# Shaping a minibinder for a sigma-70 region 2 domain

The target is an RNA polymerase sigma-70 region 2 domain-containing protein from Bacillaceae, possibly a single domain of it. Its binding site is a mostly helical surface with a loop beside it.

Target sequence: MMNKQEVINHILNGDRLYFTKLYNKYENMLKNTALKLTGSEINAENLLFITFKKLWESPHSFEASNDRMISTYLMKQVVYNHLHDKRKRDKRKRDKQKENIQAIRTSDFL

Starting minibinder, 87 residues: SSLSKEDFKKLDKLKKEALEEFLKNVDKADSIEGAIEILKKIIEKKEKKGLADELKKFYDTLKDIFKEMGSVSKIREMAEIIKGAYD

Predicted structure:
Amino acid sequence: MMNKQEVINHILNGDRLYFTKLYNKYENMLKNTALKLTGSEINAENLLFITFKKLWESPHSFEASNDRMISTYLMKQVVYNHLHDKRKRDKRKRDKQKENIQAIRTSDFL
Amino acid sequence: SSLSKEDFKKLDKLKKEALEEFLKNVDKADSIEGAIEILKKIIEKKEKKGLADELKKFYDTLKDIFKEMGSVSKIREMAEIIKGAYD
């Protein structure tokens, strides 16, 4: 179990080897959920990429959270990022007036 | 998935209703496993209204998320956030 402050300090110090180990440790667990959320391997990989990129760029968000476990924080971020993307897609559909007649649907879960 | 527009609206309504009922009952759980069991029973009841395969997928997804929350309190917080996506 990785210590919260240890994670934050390694990221702030630019420790890419540590970060790669962190990614490898949680990748499978998060990807399984991301696949269920998005219905698409490509979109699940993008969701993971965005989630870890935000952690790398802004570790202070984890520091400020009330989460003690990095796994909890990462799972929350996967969900938040997915819902944010879903909101943007839904807005674009409404804004375009749906000239789409009925489209072949993509799978959207959650 | 070849759901119609009406089916997606019904699915969103069922998901929202399931989360509303879950939020009314989640504090009865004294463990993460108990909270997940409450969710399971609620979703199984909603499956009888249709779209059972889609609701099973919703349950499986929520189960994965809730198992990582660490407490019933964080499960409730997460459920509130997800429910908001259906408003």
């Amino acid at each position: 179990m990785m210590n919260k402050q240890e994670v934050i300090n390694h990221i702030l110090n630019g420790d890419r080897l540590y970060f790669t180990k962190l990614y490898n440790k949680y990748e499978n667990m998060l990807k399984n959920t991301a696949l269920k959320l998005t219905g698409s391997e490509i979109n699940a990989e993008n969701l993971l990429f965005i989630t870890f990129k935000k952690l790398w760029e802004s570790p202070h968000s984890f520091e400020a959270s009330n989460d003690r476990m990095i796994s909890t924080y990462l799972m929350k971020q996967v969900v938040y990022n997915h819902l944010h993307d879903k909101r943007k897609r839904d807005k674009r559909k409404r804004d375009k007036q749906k000239e789409n007649i009925q489209a072949i649907r993509t799978s959207d879960f959650l | 998935s070849s759901l119609s527009k009406e089916d997606f609206k019904k699915l969103d309504k069922l998901k929202k209703e399931a989360l509303e009922e879950f939020l009314k009952n989640v504090d009865k759980a004294d463990s993460i496993e108990g909270a997940i069991e409450i969710l399971k029973k609620i979703i199984e009841k909603k499956e009888k209204k249709g779209l059972a395969d889609e609701l099973k997928k919703f349950y499986d997804t929520l189960k994965d998320i809730f198992k990582e929350m660490g407490s019933v309190s964080k499960i409730r917080e997460m459920a509130e956030i997800i429910k908001g996506a259906y408003d």

The target's helices contribute Met29, Thr33, Lys36, Leu37, Thr72, Met75, Lys76, Val79, Tyr80 and Leu83, and its loop adds Asn66 and Asp67. The binder meets this site with helices 3 and 4.

All structures and binding outcomes here are computed predictions, untested by experiment. Each variant is made from, and compared with, the parent sequence, meaning the best design up to that point.

## Contacts on helices 3 and 4

With T61Y, the binder is expected to bind far less tightly. Thr61, on binder helix 3, rests against target Lys36 and Leu37, whereas the tyrosine variant cannot be placed reliably on the target. A large ring may not fit where a small, branched side chain does.

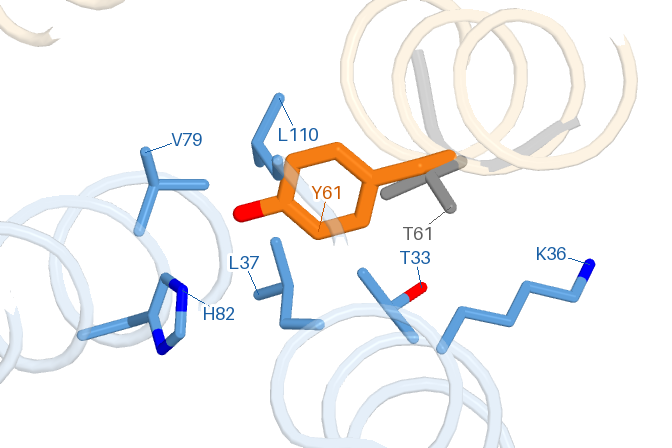
T61Y overlaid on the earlier pose near target Lys36 and Leu37, with the old side chain gray, the new one orange and target residues blue. In every panel, a dashed line is a polar contact in that particular model; the discussion ignores those that don't recur across predictions.

The way I read the prediction, K74Y is a large loss for binding. Lys74, on binder helix 4, forms a salt bridge with target Asp67 and a hydrogen bond to the backbone of target Asn66. The variant has no convincing bound arrangement, plausibly because tyrosine lacks the positive charge that suits this loop.

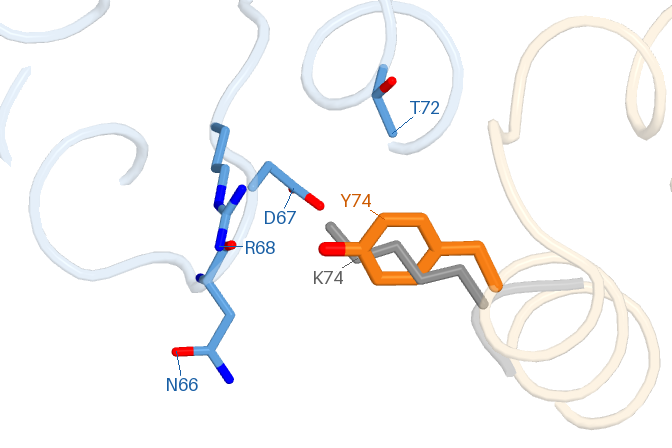
K74Y with target Asn66, Asp67, Arg68 and Thr72.

## The binder's N-terminal periphery

Following L3E, the target is predicted to be bound less well than by the parent sequence. Neither leucine nor glutamate keeps a contact with the target from this loop position. Binder Ala85 newly touches target Leu83, but the contacts do not explain the decline.

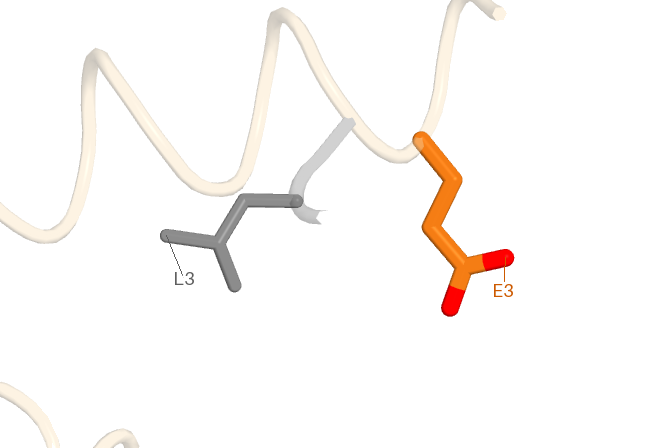
L3E, with the old binder laid onto the new pose and no target residue near enough to draw.

The computed verdict on K15M is much weaker binding. Lys15, on binder helix 1, has no lasting partner on the target, yet methionine here leaves the binder without a dependable placement. The effect may be indirect.

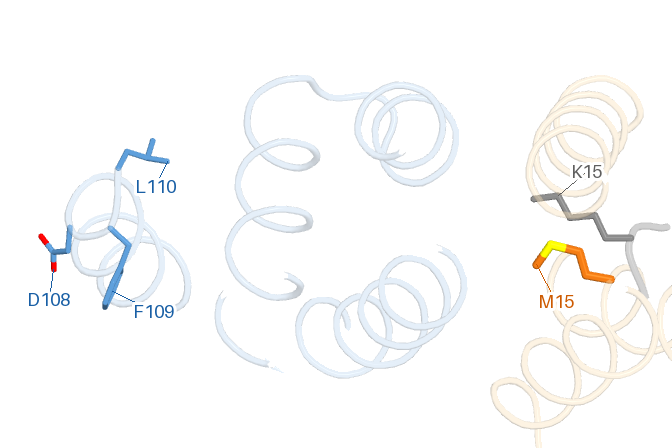
K15M with target Asp108, Phe109 and Leu110.

After K15W, the modelled binder holds the target far more loosely than the parent sequence does. Again no reliable complex emerges. Since flexible and aromatic hydrophobic replacements fare alike, the lysine's charge or polarity may matter, although no contact shows how.

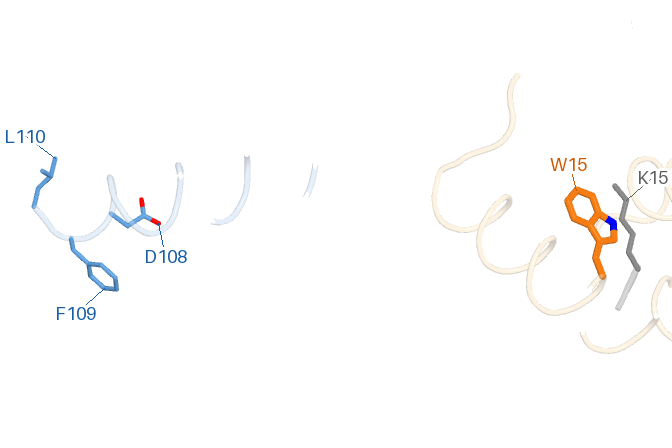
K15W with target Asp108, Phe109 and Leu110.

With S4D, the binder is expected to bind about as tightly as before. This loop position makes no persistent target contact as serine or aspartate, which fits a neutral result. The edit is not kept.

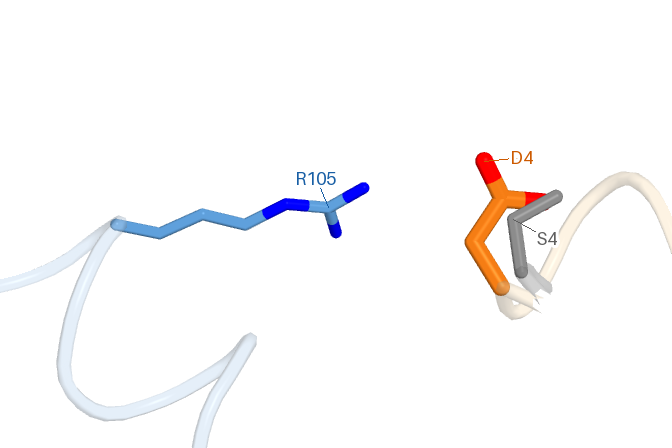
S4D with target Arg105.

## Along helix 3

As I see the model, T61W is a large loss for binding. Threonine's packing against target Lys36 and Leu37 gives way to an uncertain placement of the whole binder. Tryptophan is bulkier even than tyrosine, so limited room is again a reasonable inference.

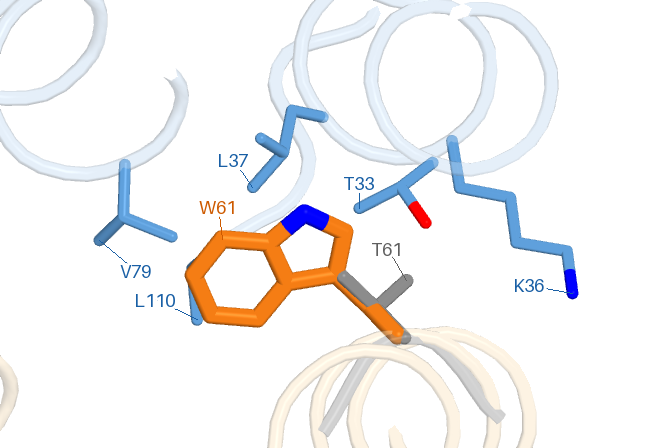
T61W overlaid on the earlier pose, with target Thr33, Lys36, Leu37 and Val79.

Following E68H, the target is predicted to be bound far better than by the parent sequence. Like the glutamate, binder His68 lies against target Met29 and Met75 and makes a backbone hydrogen bond to target Thr72. Elsewhere, binder Glu77 gains a salt bridge with target Lys76.

The partners of position 68 are unchanged, so the benefit may lie in how well they are matched. A largely neutral ring can sit against methionines without the cost of stripping water from a carboxylate. E68H is carried forward.

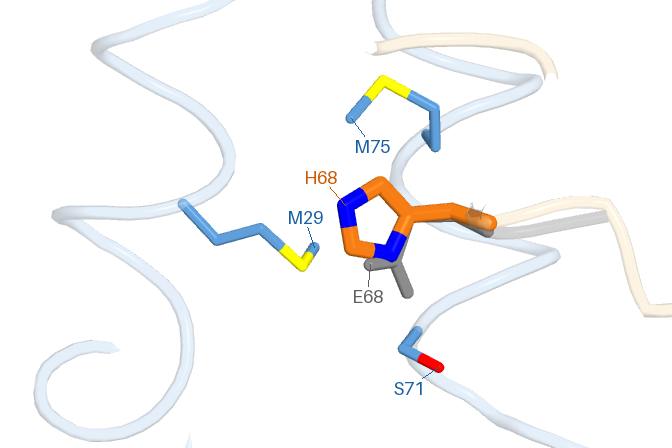
E68H with target Met29, Ser71 and Met75.

For K57W, the predicted verdict is weaker binding. Binder Lys57 has no regular contact with the target, while tryptophan leans on target Lys36 and hydrogen-bonds to its backbone. However, the bridge from binder Glu77 to target Lys76 disappears. New local contacts need not improve the interface as a whole, and Lys57 stays.

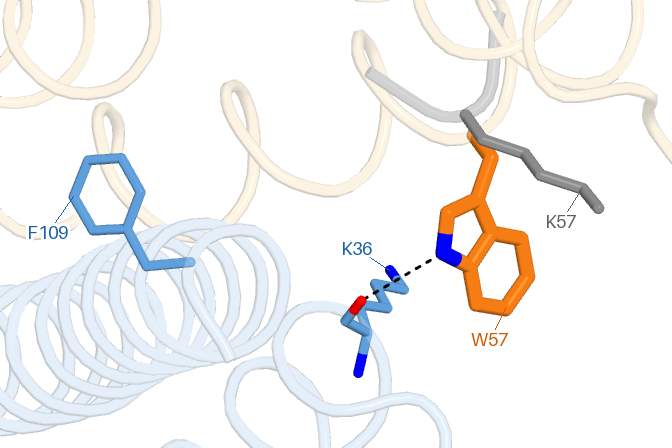
K57W with target Lys36 and Phe109.

After H68F, the binder is computed to hold the target more loosely than the parent sequence does. Phenylalanine keeps the contacts with target Met29, Met75 and Thr72. Binder Phe8 now touches target Arg105, and binder Thr61 loses its packing against target Lys36. Histidine thus beats both a charged side chain and a purely hydrophobic ring, perhaps because its smaller, polar ring suits a partly exposed spot.

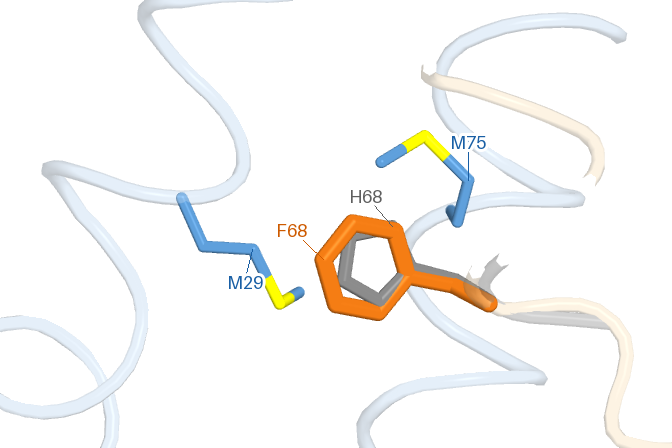
H68F with target Met29 and Met75.

## Helix 1 and the contact face of helices 3 and 4

With F8L, the binder is expected to bind more tightly. Neither residue at this helix 1 position holds a steady contact with the target, and binder Asp64 stops packing against target Lys36. The contacts do not account for the gain, though leucine might sit better within the binder itself. F8L joins E68H in the parent sequence.

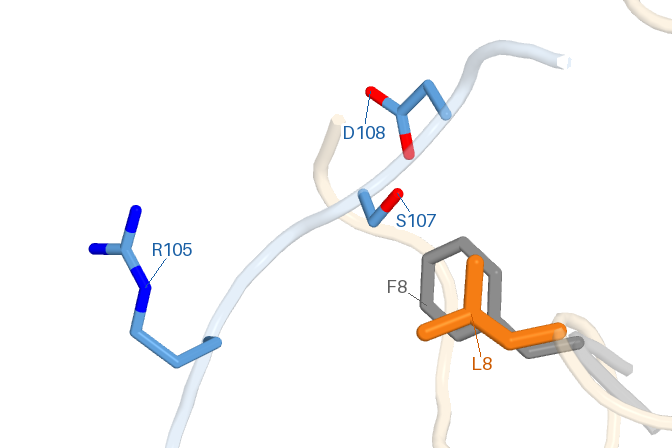
F8L with target Arg105, Ser107 and Asp108.

Tried on this updated parent sequence, T61W reads to me as a large predicted loss for binding. Where threonine meets target Lys36 and Leu37, tryptophan again yields no trustworthy complex. The edits at positions 8 and 68 do not appear to make room for it.

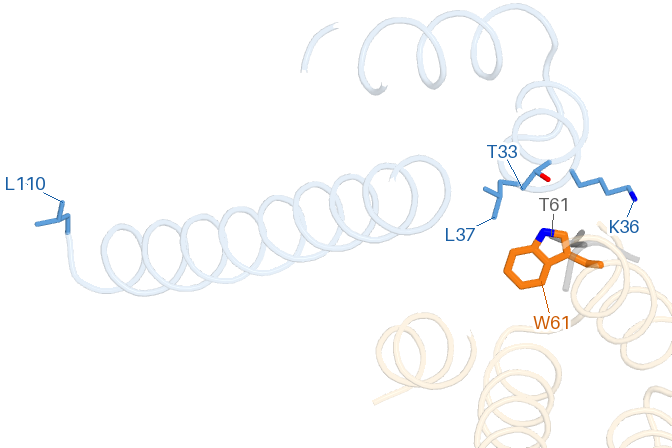
T61W with target Thr33, Lys36, Leu37 and Leu110.

Following I81K, the target is predicted to be bound better than by the parent sequence. On binder helix 4, both isoleucine and lysine lie against target Tyr80. Lysine's methylene groups can cover an aromatic ring while its charged tip stays in water, which may suit this position better than a wholly nonpolar side chain.

The gain comes even though binder Asp64 loses a hydrogen bond to target Asn32 and binder Lys74 loses packing against target Asn66. I81K is carried forward, making the parent sequence F8L/E68H/I81K.

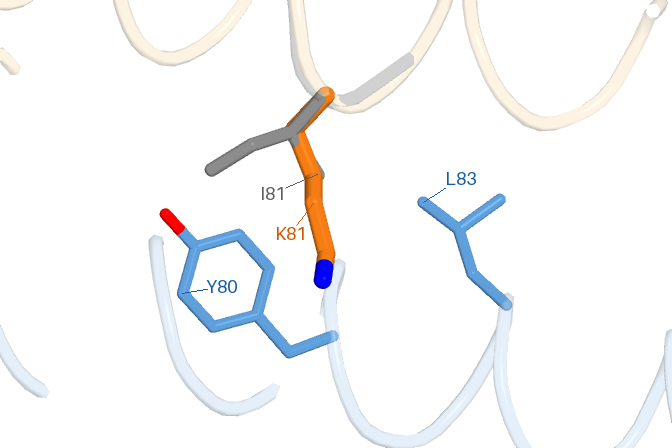
I81K with target Tyr80 and Leu83.

For T61Y in this background, the computed verdict is much weaker binding. This time the variant can be placed, and tyrosine touches target Lys36 and Leu37 just as threonine does. The contacts alone do not explain the loss, but a ring could reach the same neighbours while fitting them poorly.

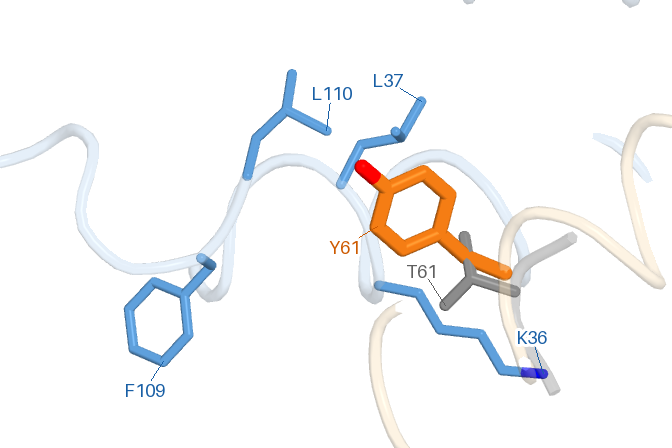
T61Y with target Lys36, Leu37, Phe109 and Leu110.

## The patch around target Met75 and Val79

After M78F, the modelled binder grips the target far more loosely than the parent sequence does. Met78, on binder helix 4, spans target Lys76, Val79 and Tyr80. Phenylalanine keeps Val79 and Tyr80 but loses Lys76, the binder shifts, and binder Ile82 comes away from target Val79. A rigid ring probably cannot follow the surface as flexible methionine does.

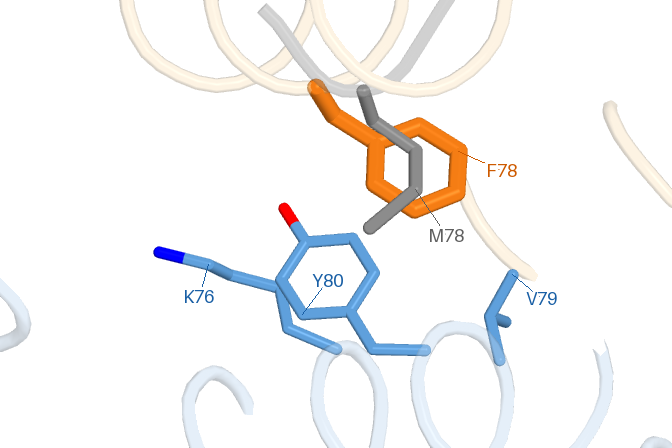
M78F with target Lys76, Val79 and Tyr80.

With M69V, the binder is expected to bind less tightly. Met69, on binder helix 3, reaches target Met75 and Lys76, whereas valine reaches only Met75. Binder His68 also loses its backbone hydrogen bond to target Thr72, although the bridge from binder Glu77 to target Lys76 reappears. Valine seems too short for the job, despite being hydrophobic.

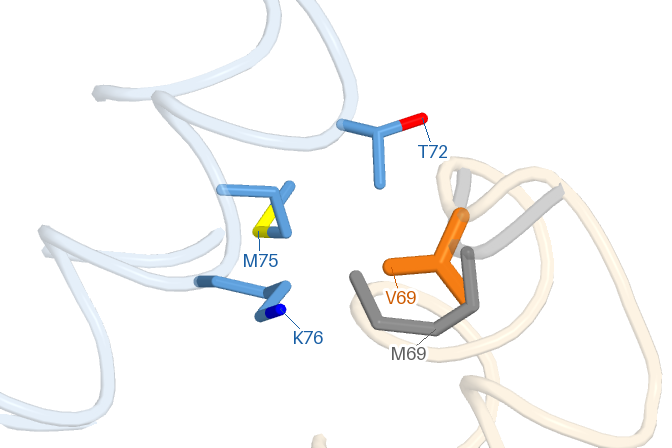
M69V with target Thr72, Met75 and Lys76.

To my eye, M69N is a large loss for predicted binding. Asparagine gives up the packing against target Met75 and Lys76 and only grazes target Thr72. Binder Lys74 loses its hydrogen bond to the backbone of target Asn66, while binder Glu77 again pairs with target Lys76. Taken with valine, this suggests that losing reach is costly and that losing hydrophobic character as well costs more.

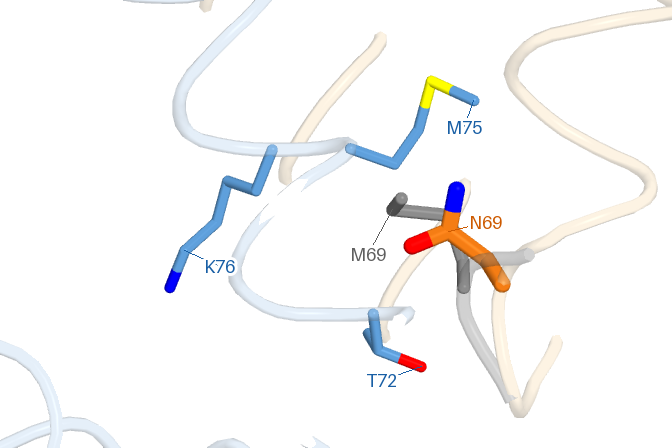
M69N with target Thr72, Met75 and Lys76.

Following I65S, the target is predicted to be bound far less well than by the parent sequence. Ile65, on binder helix 3, nestles among target Thr33, Met75 and Val79, and the serine variant finds no credible binding position. A small hydroxyl side chain probably leaves this largely nonpolar space unfilled, and Ile65 is retained.

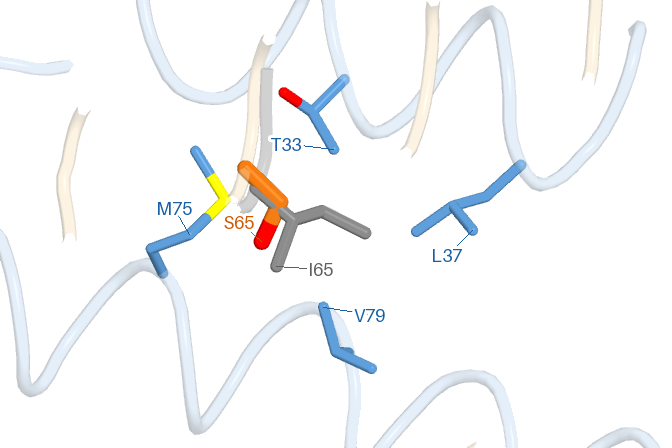
I65S overlaid on the earlier pose, with target Thr33, Leu37, Met75 and Val79.

## The whole interface

The best design overall is F8L/E68H/I81K, which has a confidently modelled interface and is predicted to bind far better than the start.

Final sequence: SSLSKEDLKKLDKLKKEALEEFLKNVDKADSIEGAIEILKKIIEKKEKKGLADELKKFYDTLKDIFKHMGSVSKIREMAEKIKGAYD

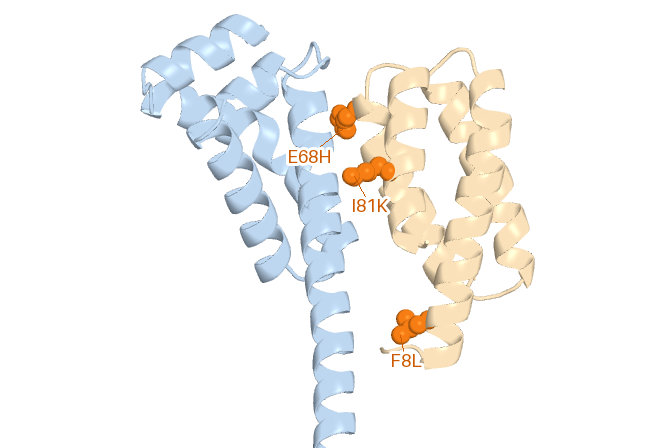
The final complex, with the target pale blue, the binder pale orange and the side chains of F8L/E68H/I81K as orange spheres.

The predictions favor a hydrophobic centre in which binder Ile65, Met69, Met78 and Ile82 cover the target surface around Met75 and Val79. Position 65 appears to need nonpolar bulk, and positions 69 and 78 a long, flexible, nonpolar side chain. Around them, the favored binder has a compact Thr61 against target Lys36 and Leu37, His68 against the target's methionines, and Lys81 along target Tyr80. Opposite charges pair binder Lys74 with target Asp67 and binder Asp64 with target Lys36, though Asp64, like Ile82, is never varied.

Away from the contact face, the predictions favor Leu3, Leu8, Lys15 and Lys57 in the binder. They argue against large aromatics at 57, 61, 74 and 78, glutamate or phenylalanine at 68, short or polar replacements at 65 and 69, and hydrophobic ones at 15.